Side-chain swaps in a nanobody against RaiA

The target is ribosome-associated translation inhibitor RaiA from an Alphaproteobacteria bacterium.

Target sequence: MKDYFNIKATGKNIELGSFFQKYNLKKLSSVFLKYSANPISANTVLEKRNVFFKVKLDILIDNNIKFETLGRSKIATLALDEAVENISKRLRRHYRKIKNHRLLNNRIDNVKKDLVRFHLNS

Starting nanobody, numbered sequentially rather than by an antibody scheme: DVQLQESGGGSVQAGGSLTLSCTASGLDSRDTIMGWYRQAPGKERELIATILNGRFAQYKDSVQGRFIITRDNTGDNTKSTVTLQMNRLKPEDTAVYYCNTFSLRTLRDTWGQGTRVTVSS

In silico complex, binder last:
């Protein structure tokens, strides 16, 4: 069975509209696909506070890597956009760190290969 | 225009299972969310399950763990079939179930005609 990534969206003391739920699915799936992330869980909580909306995102990826971000706006989808942008920034930094380690390791491996090739061909 | 063909439904005893199917054509499956809503008598229509790209699914809490949505995009990405496996059905699941497509490009919904599901004690 292929495991679908389950994205949970809930409202705190409000009902989620179907548009917000579908927008949440679009925004989170786009981010996970962009960074080839493997989420274990993703949870979006929308709350109305007086005159603004608050969105909390909790993302658990690979081996207990957890990101929590917030967004606030008078418009619920814009609050989600802010929280998602903050997740994107954290994912970008995280995968840039991994990429840099791979590039260093590849450079070391290439030097070792060149040294072996030099000794064999000399 | 998007065309929807629904199938499945019917009556089942509590604890039983049913599978709903919906085939959509006239769409770009890569840019379309598909899913199911339901409407019980005297209640508002509610979104219960959605799926995007055949990979990302989202469920309402009341059905999480009991319902499974899957999606198969055929051929040239112009046709998509979504299924809803409904397990451990309860009398509270009695409703008319509507297949839905939502275009991410146009932000428009297309609705099926509805499929009645009755769960008896």
């Amino acid at each position: 069975m292929k495991d679908y990534f389950n994205i949970k969206a809930t409202g705190k003391n409000i009902e989620l509209g179907s548009f917000f739920q579908k927008y949440n699915l679009k925004k989170l799936s786009s981010v996970f696909l962009k960074y080839s992330a493997n989420p274990i869980s993703a949870n979006t909580v929308l709350e109305k506070r007086n005159v603004f909306f608050k969105v909390k995102l909790d993302i658990l990826i690979d081996n207990n890597i957890k990101f929590e971000t917030l967004g606030r706006s008078k418009i619920a989808t814009l609050a989600l956009d802010e929280a998602v942008e903050n997740i994107s920034k954290r994912l970008r930094r995280h995968y840039r760190k991994i990429k840099n380690h791979r590039l260093l390791n590849n450079r070391i491996d290439n030097v070792k290969k060149d040294l072996v090739r030099f000794h064999l061909n000399s | 225009d998007v065309q929807l063909q629904e199938s499945g439904g019917g009556s089942v005893q509590a604890g039983g299972s049913l599978t709903l199917s919906c085939t959509a054509s006239g769409l770009d499956s890569r840019d379309t969310i598909m899913g199911w809503y339901r409407q019980a008598p005297g209640k508002e229509r509610e979104l219960i399950a959605t799926i995007l790209n055949g990979r990302f699914a989202q469920y309402k809490d009341s059905v999480q763990g009991r319902f499974i949505i899957t999606r198969d995009n055929t051929g040239d990405n112009t046709k998509s079939t979504v299924t809803l496996q409904m397990n451990r059905l309860k009398p509270e699941d009695t409703a008319v179930y509507y297949c839905n497509t939502f275009s991410l490009r146009t932000l428009r919904d297309t609705w099926g005609q509805g499929t009645r599901v009755t769960v008896s004690s």

All structures and outcomes here are computed predictions, and none has been tested by experiment.

1. In the binder's CDR2, Phe56 rests against target Phe5, Ile7, Ser29, Phe32 and Leu33, while Gln58 hydrogen-bonds to target Asn24 and the Gln21 backbone. What does F56T+Q58R do?

Result: The pair is computed to be unfavorable, and the variant cannot be placed reliably on the target. Threonine is probably too small and polar for this mostly hydrophobic patch, though the arginine may also be responsible.

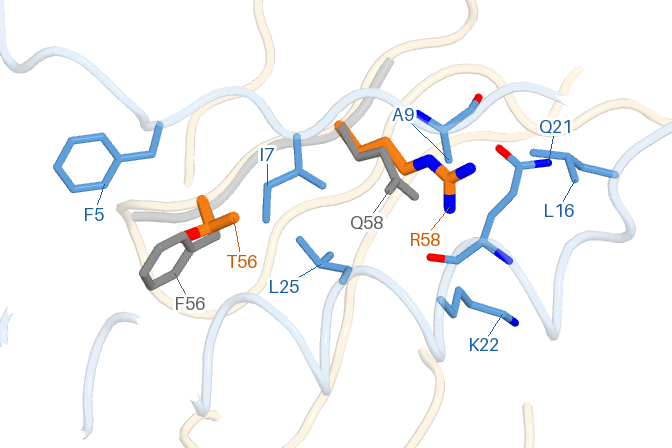
F56T+Q58R overlaid on the parent's pose near target Phe5, Ile7, Gln21 and Leu25, with old side chains gray, new ones orange and target residues blue. Each close-up shows one of several predicted models, with close polar atoms joined by dashes; the discussion ignores those that don't recur across predictions.

2. Binder Arg55, in CDR2, pairs its backbone with that of target Phe5 and leans on target Leu33. How does R55G fare?

Result: It comes out far behind in the prediction, with no dependable pose. Glycine can still form backbone hydrogen bonds, but its flexibility may keep this segment from holding the shape that pairing requires.

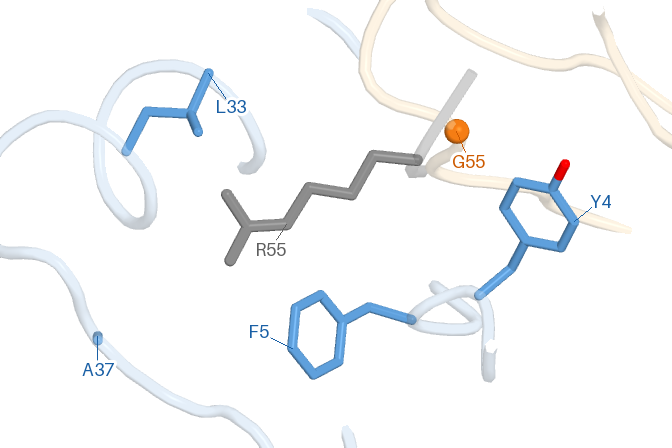
R55G overlaid on the parent's pose, beside target Tyr4, Phe5 and Leu33.

3. In the binder's CDR3, Leu104 lies against target Lys26, and Asp109 forms a salt bridge with target Lys22. What follows from L104D+D109E?

Result: The modelled interaction gets weaker, and the binder's placement becomes uncertain. Acids near lysines look attractive, but aspartate may forfeit packing on the lysine's hydrocarbon stem, and the longer glutamate may misalign the bridge. The trial cannot separate these effects.

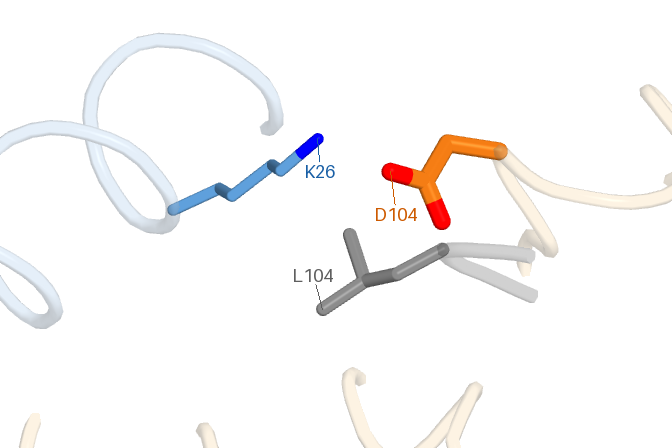
L104D overlaid on the parent's pose, beside target Lys26.

4. Binder Leu52, in CDR2, touches target Leu25, and binder Arg55 meets target Leu33 and the Phe5 backbone. What is the effect of L52A+R55E?

Result: The predicted effect is strongly negative, and no trustworthy complex emerges. Trimming the leucine may leave a gap against the target's helix, and the charge reversal may disturb the neighboring segment. Either swap or both could be at fault.

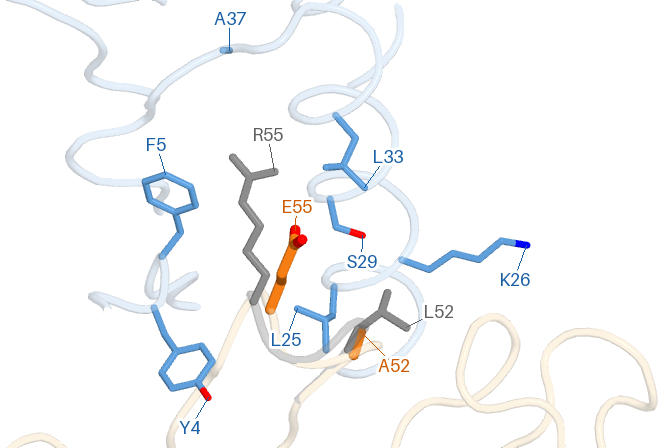
L52A+R55E overlaid on the parent's pose, near target Phe5, Leu25 and Leu33.

5. Binder Ile51, in CDR2, sits against target Tyr4. What happens with I51F?

Result: The variant is expected to be a weaker binder. Its pose is too uncertain to show contacts, but a rigid ring may not fit the space that isoleucine occupies, even with an aromatic partner nearby.

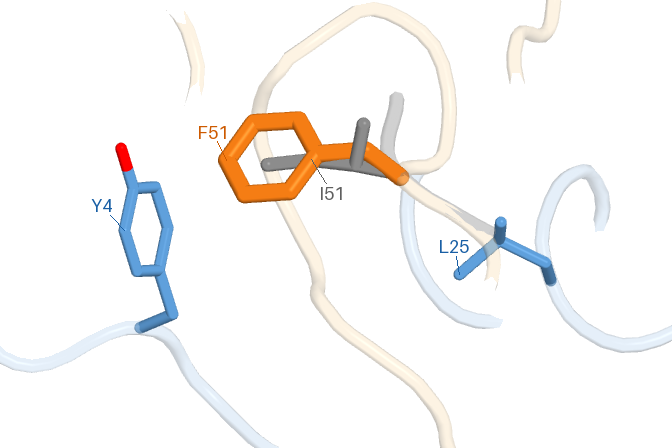
I51F overlaid on the parent's pose, with target Tyr4 and Leu25.

6. Binder Tyr59, in CDR2, only grazes target Asn6 and Ile7. How does Y59L compare with the parent?

Result: It comes out far ahead in the prediction and becomes the parent. Leu59 packs against target Tyr4 and makes a backbone hydrogen bond to target Asn6. Binder Ala57 and Ile69 also reach Tyr4, while binder Thr70 lets go of it. The smaller leucine seems to let the target's ring settle into a hydrophobic cradle.

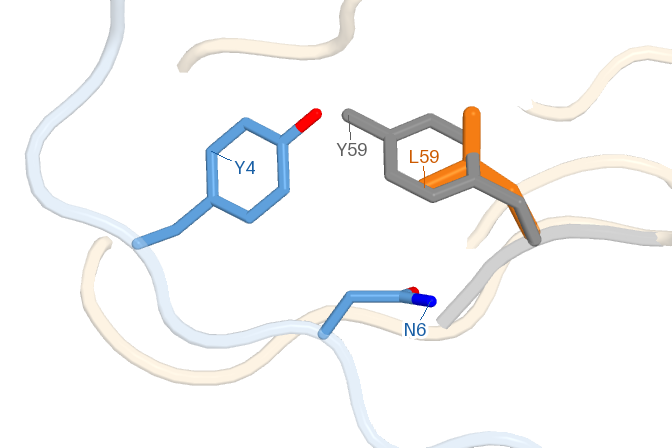
Y59L with target Tyr4 and Asn6.

7. Binder Ala57, in CDR2, touches target Tyr4 and shares backbone hydrogen bonds with target Phe5 and Ile7. What does A57I change?

Result: The predicted effect is neutral, so the parent keeps alanine. Ile57 retains those contacts and adds target Asn6. Binder Thr70 and Arg71 engage target Tyr4, but binder Leu59 and Ile69 leave it, and Leu59 loses its bond to Asn6. Gains and losses appear to cancel.

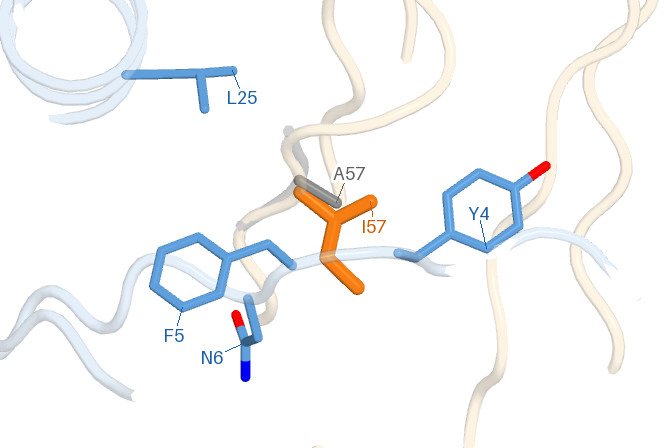
A57I with target Tyr4, Phe5 and Asn6.

8. In the parent carrying Leu59, binder Arg55 holds target Phe5 backbone to backbone. What does R55G do here?

Result: The modelled interaction gets much weaker, leaving no reliable pose. Arginine's side chain has no steady target contact in this parent, which suggests that the cost lies in the shape or flexibility of CDR2.

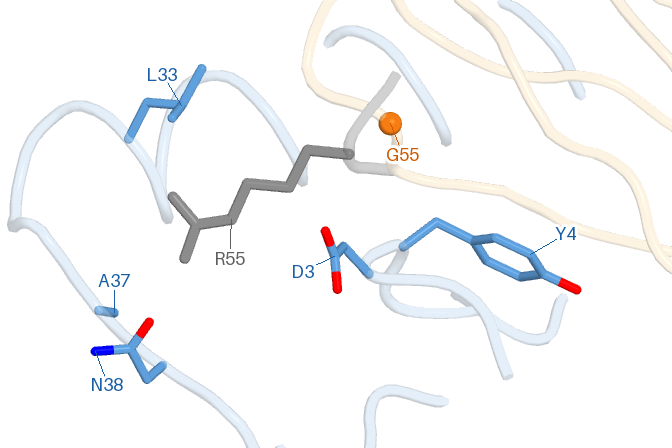
R55G overlaid on the parent's pose, near target Asp3, Tyr4 and Leu33.

9. Binder Leu107, in CDR3, makes no lasting contact with the target. How does L107Y turn out?

Result: The swap is computed to be favorable and joins Y59L in the parent. Tyr107 lies against target Phe19 and hydrogen-bonds to target Lys26. Its longer, aromatic side chain probably spans a gap that leucine cannot.

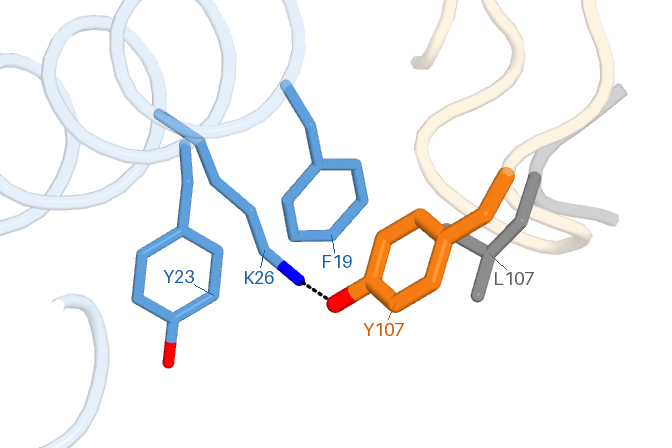
L107Y with target Phe19, Tyr23 and Lys26.

10. With Tyr107 in the binder, its Arg55 still pairs with the backbone of target Phe5. How does R55G fare in this setting?

Result: This variant is expected to be a much weaker binder, and its position on the target is unresolved. The added CDR3 contacts apparently cannot make up for glycine in CDR2.

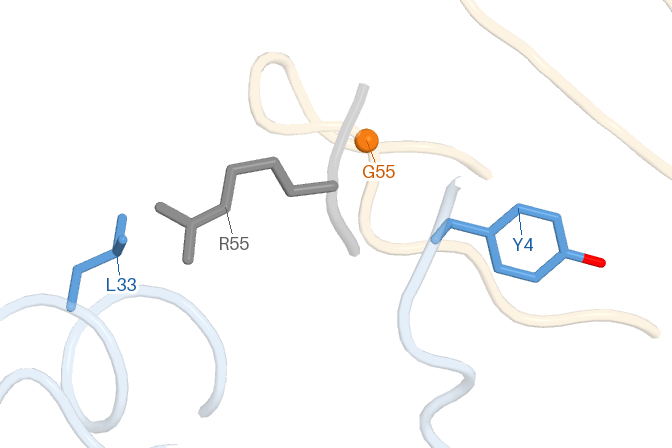
R55G overlaid on the parent's pose, with target Tyr4 and Leu33.

11. Binder Ala57 still meets target Tyr4 and the backbones of Phe5 and Ile7. What does A57I do in the current parent?

Result: It comes out about level in the prediction and is not kept. Ile57 preserves the backbone pairing and again reaches target Asn6, while target Tyr4 trades binder Leu59 and Ile69 for Thr70 and Arg71. Extra bulk here seems only to redistribute contacts.

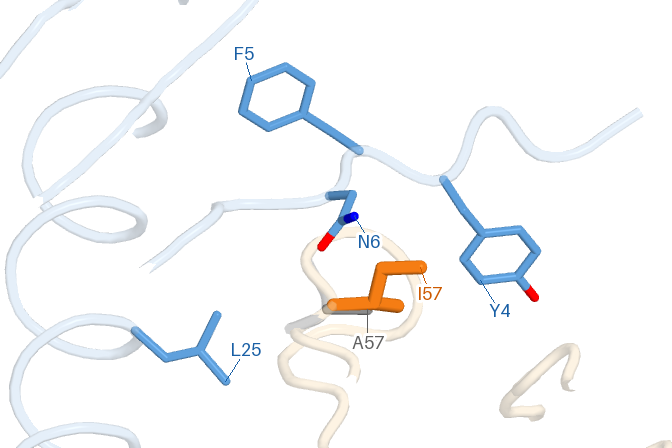
A57I beside target Tyr4, Phe5, Asn6 and Leu25.

12. Binder Asp109 pairs its negative charge with target Lys22. What comes of D109L?

Result: The swap is computed to be highly unfavorable, and no convincing pose remains. Leucine cannot form the salt bridge, so the lysine is probably left without a countercharge. Together with trial 3, this hints that length matters as well as charge, although glutamate is never tested alone.

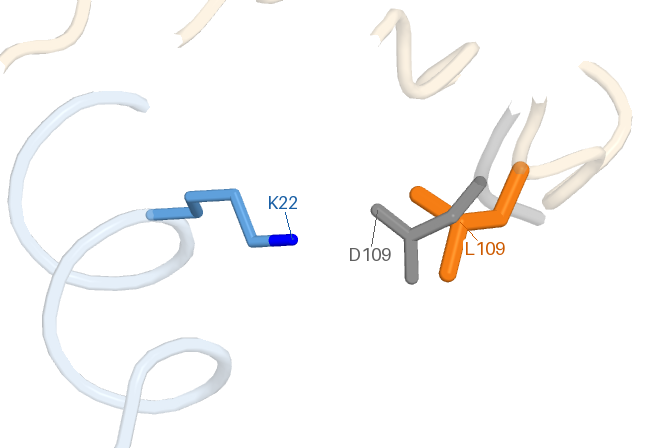
D109L overlaid on the parent's pose, beside target Lys22.

13. Binder Phe56 nestles among target Phe5, Ile7, Ser29, Phe32 and Leu33. How does F56M compare?

Result: The variant falls far behind in the prediction. Met56 reaches the same residues except Leu33. Binder Leu59 and Ile69 lose target Tyr4, while binder Asp61 gains a salt bridge to target Lys8. Hydrophobicity alone seems insufficient, and a broad, rigid ring may better fill the space between the target's strand and helix.

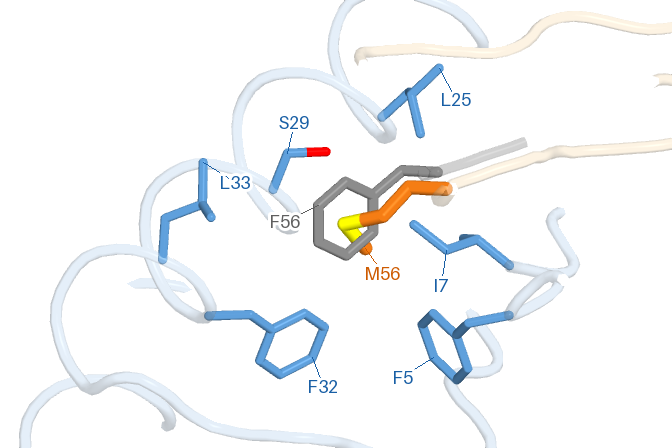
F56M among target Phe5, Ile7, Ser29, Phe32 and Leu33.

14. Binder Ile33, in CDR1, touches target Lys22 and Leu25, and binder Leu52 also meets Leu25. What is the effect of I33V+L52I?

Result: The predicted effect is negative. Val33 keeps only Lys22, while Ile52 touches target Leu25 and Lys26. Binder Tyr107 loses its hydrogen bond to Lys26, and binder Leu59 and Ile69 slip off target Tyr4. Thinner cover over Leu25 may contribute, but neither swap is isolated.

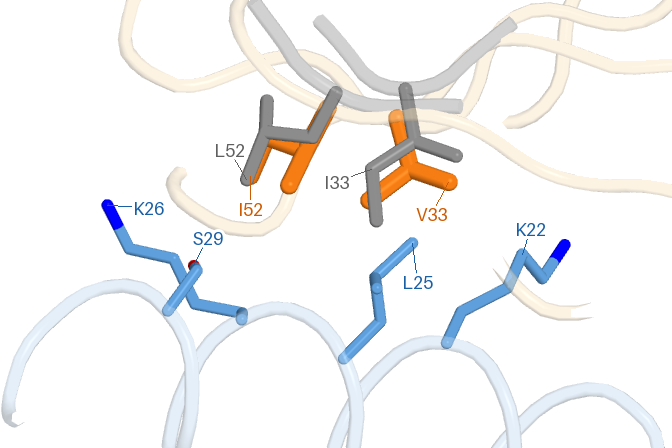
I33V+L52I with target Lys22, Leu25, Lys26 and Ser29.

15. Binder Tyr107 rests on target Phe19 and hydrogen-bonds to target Lys26. What happens with Y107V?

Result: The modelled interaction gets weaker, so tyrosine stays. Like leucine before it, Val107 finds no steady partner on the target, supporting the idea that this position needs the reach of a ring.

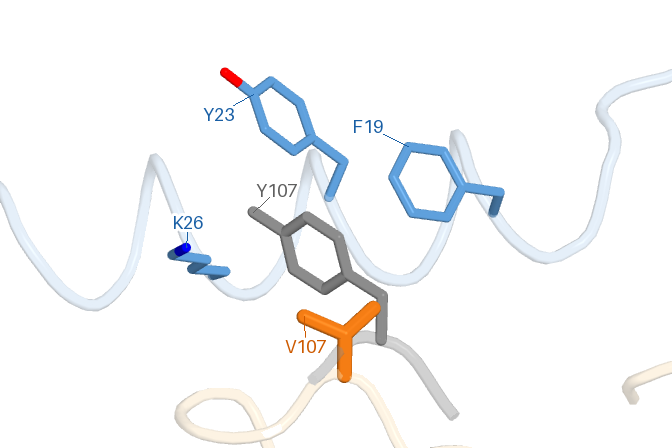
Y107V with target Phe19, Tyr23 and Lys26.

16. Binder Thr50, in CDR2, only brushes target Lys22 and Leu25, while binder Tyr107 engages target Phe19 and Lys26. How does T50I+Y107W fare?

Result: The variant is expected to be a stronger binder, and both swaps are kept. Ile50 packs against Lys22 and Leu25, and Trp107 keeps the Phe19 contact without the hydrogen bond to Lys26. Added hydrophobic packing plausibly outweighs that loss, though the gain cannot be assigned to either swap alone.

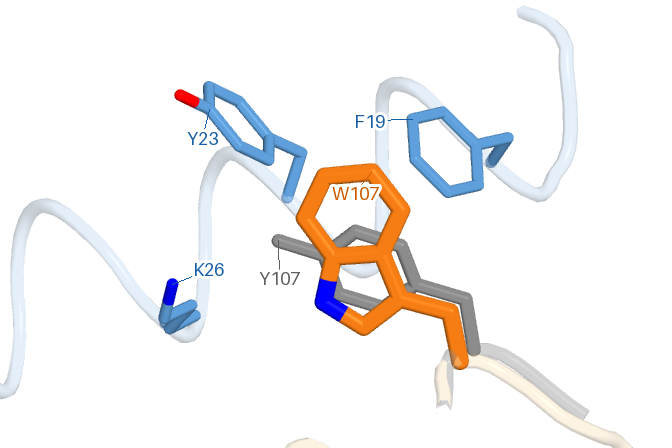
Y107W with target Phe19, Tyr23 and Lys26.

The best design carries T50I+Y59L+L107W relative to the start. It comes out far ahead of the starting nanobody in the prediction, and its interface is modelled with confidence.

Final sequence: DVQLQESGGGSVQAGGSLTLSCTASGLDSRDTIMGWYRQAPGKERELIAIILNGRFAQLKDSVQGRFIITRDNTGDNTKSTVTLQMNRLKPEDTAVYYCNTFSLRTWRDTWGQGTRVTVSS

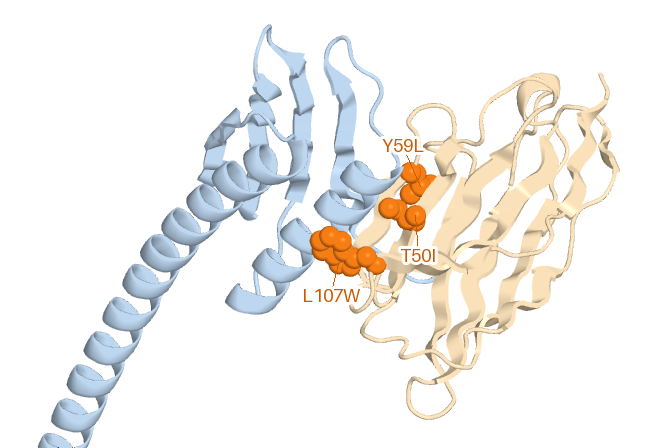
The whole final complex, with the target pale blue, the binder pale orange and side chains that differ from the start as orange spheres.

Along the target's N-terminal strand, the predictions favor a CDR2 that pairs backbone to backbone with target Phe5 and Ile7, using binder Arg55 and Ala57. Isoleucine at binder position 57 is tolerated without benefit. They also favor phenylalanine at 56, between the target's strand and helix, and leucine at 59, which joins binder Ala57 and Ile69 around target Tyr4.

Along the helix, the favored binder covers target Leu25 with aliphatic side chains at 33, 50 and 52, and offers target Phe19 a large aromatic residue at 107. Its Asp109 answers the charge of target Lys22. It also retains Gln58 for hydrogen bonds to the helix and Leu104 against target Lys26, although positions 33, 50, 52, 58 and 104 are tested only in paired swaps.

In the binder, the predictions argue against glycine at 55, methionine at 56, phenylalanine at 51, valine at 107 and loss of the charge at 109. Each predicted gain involves a position that starts with little or no target contact, so the favored approach is to preserve the backbone pairing, the Phe56 ring and the salt bridge while improving the packing around them.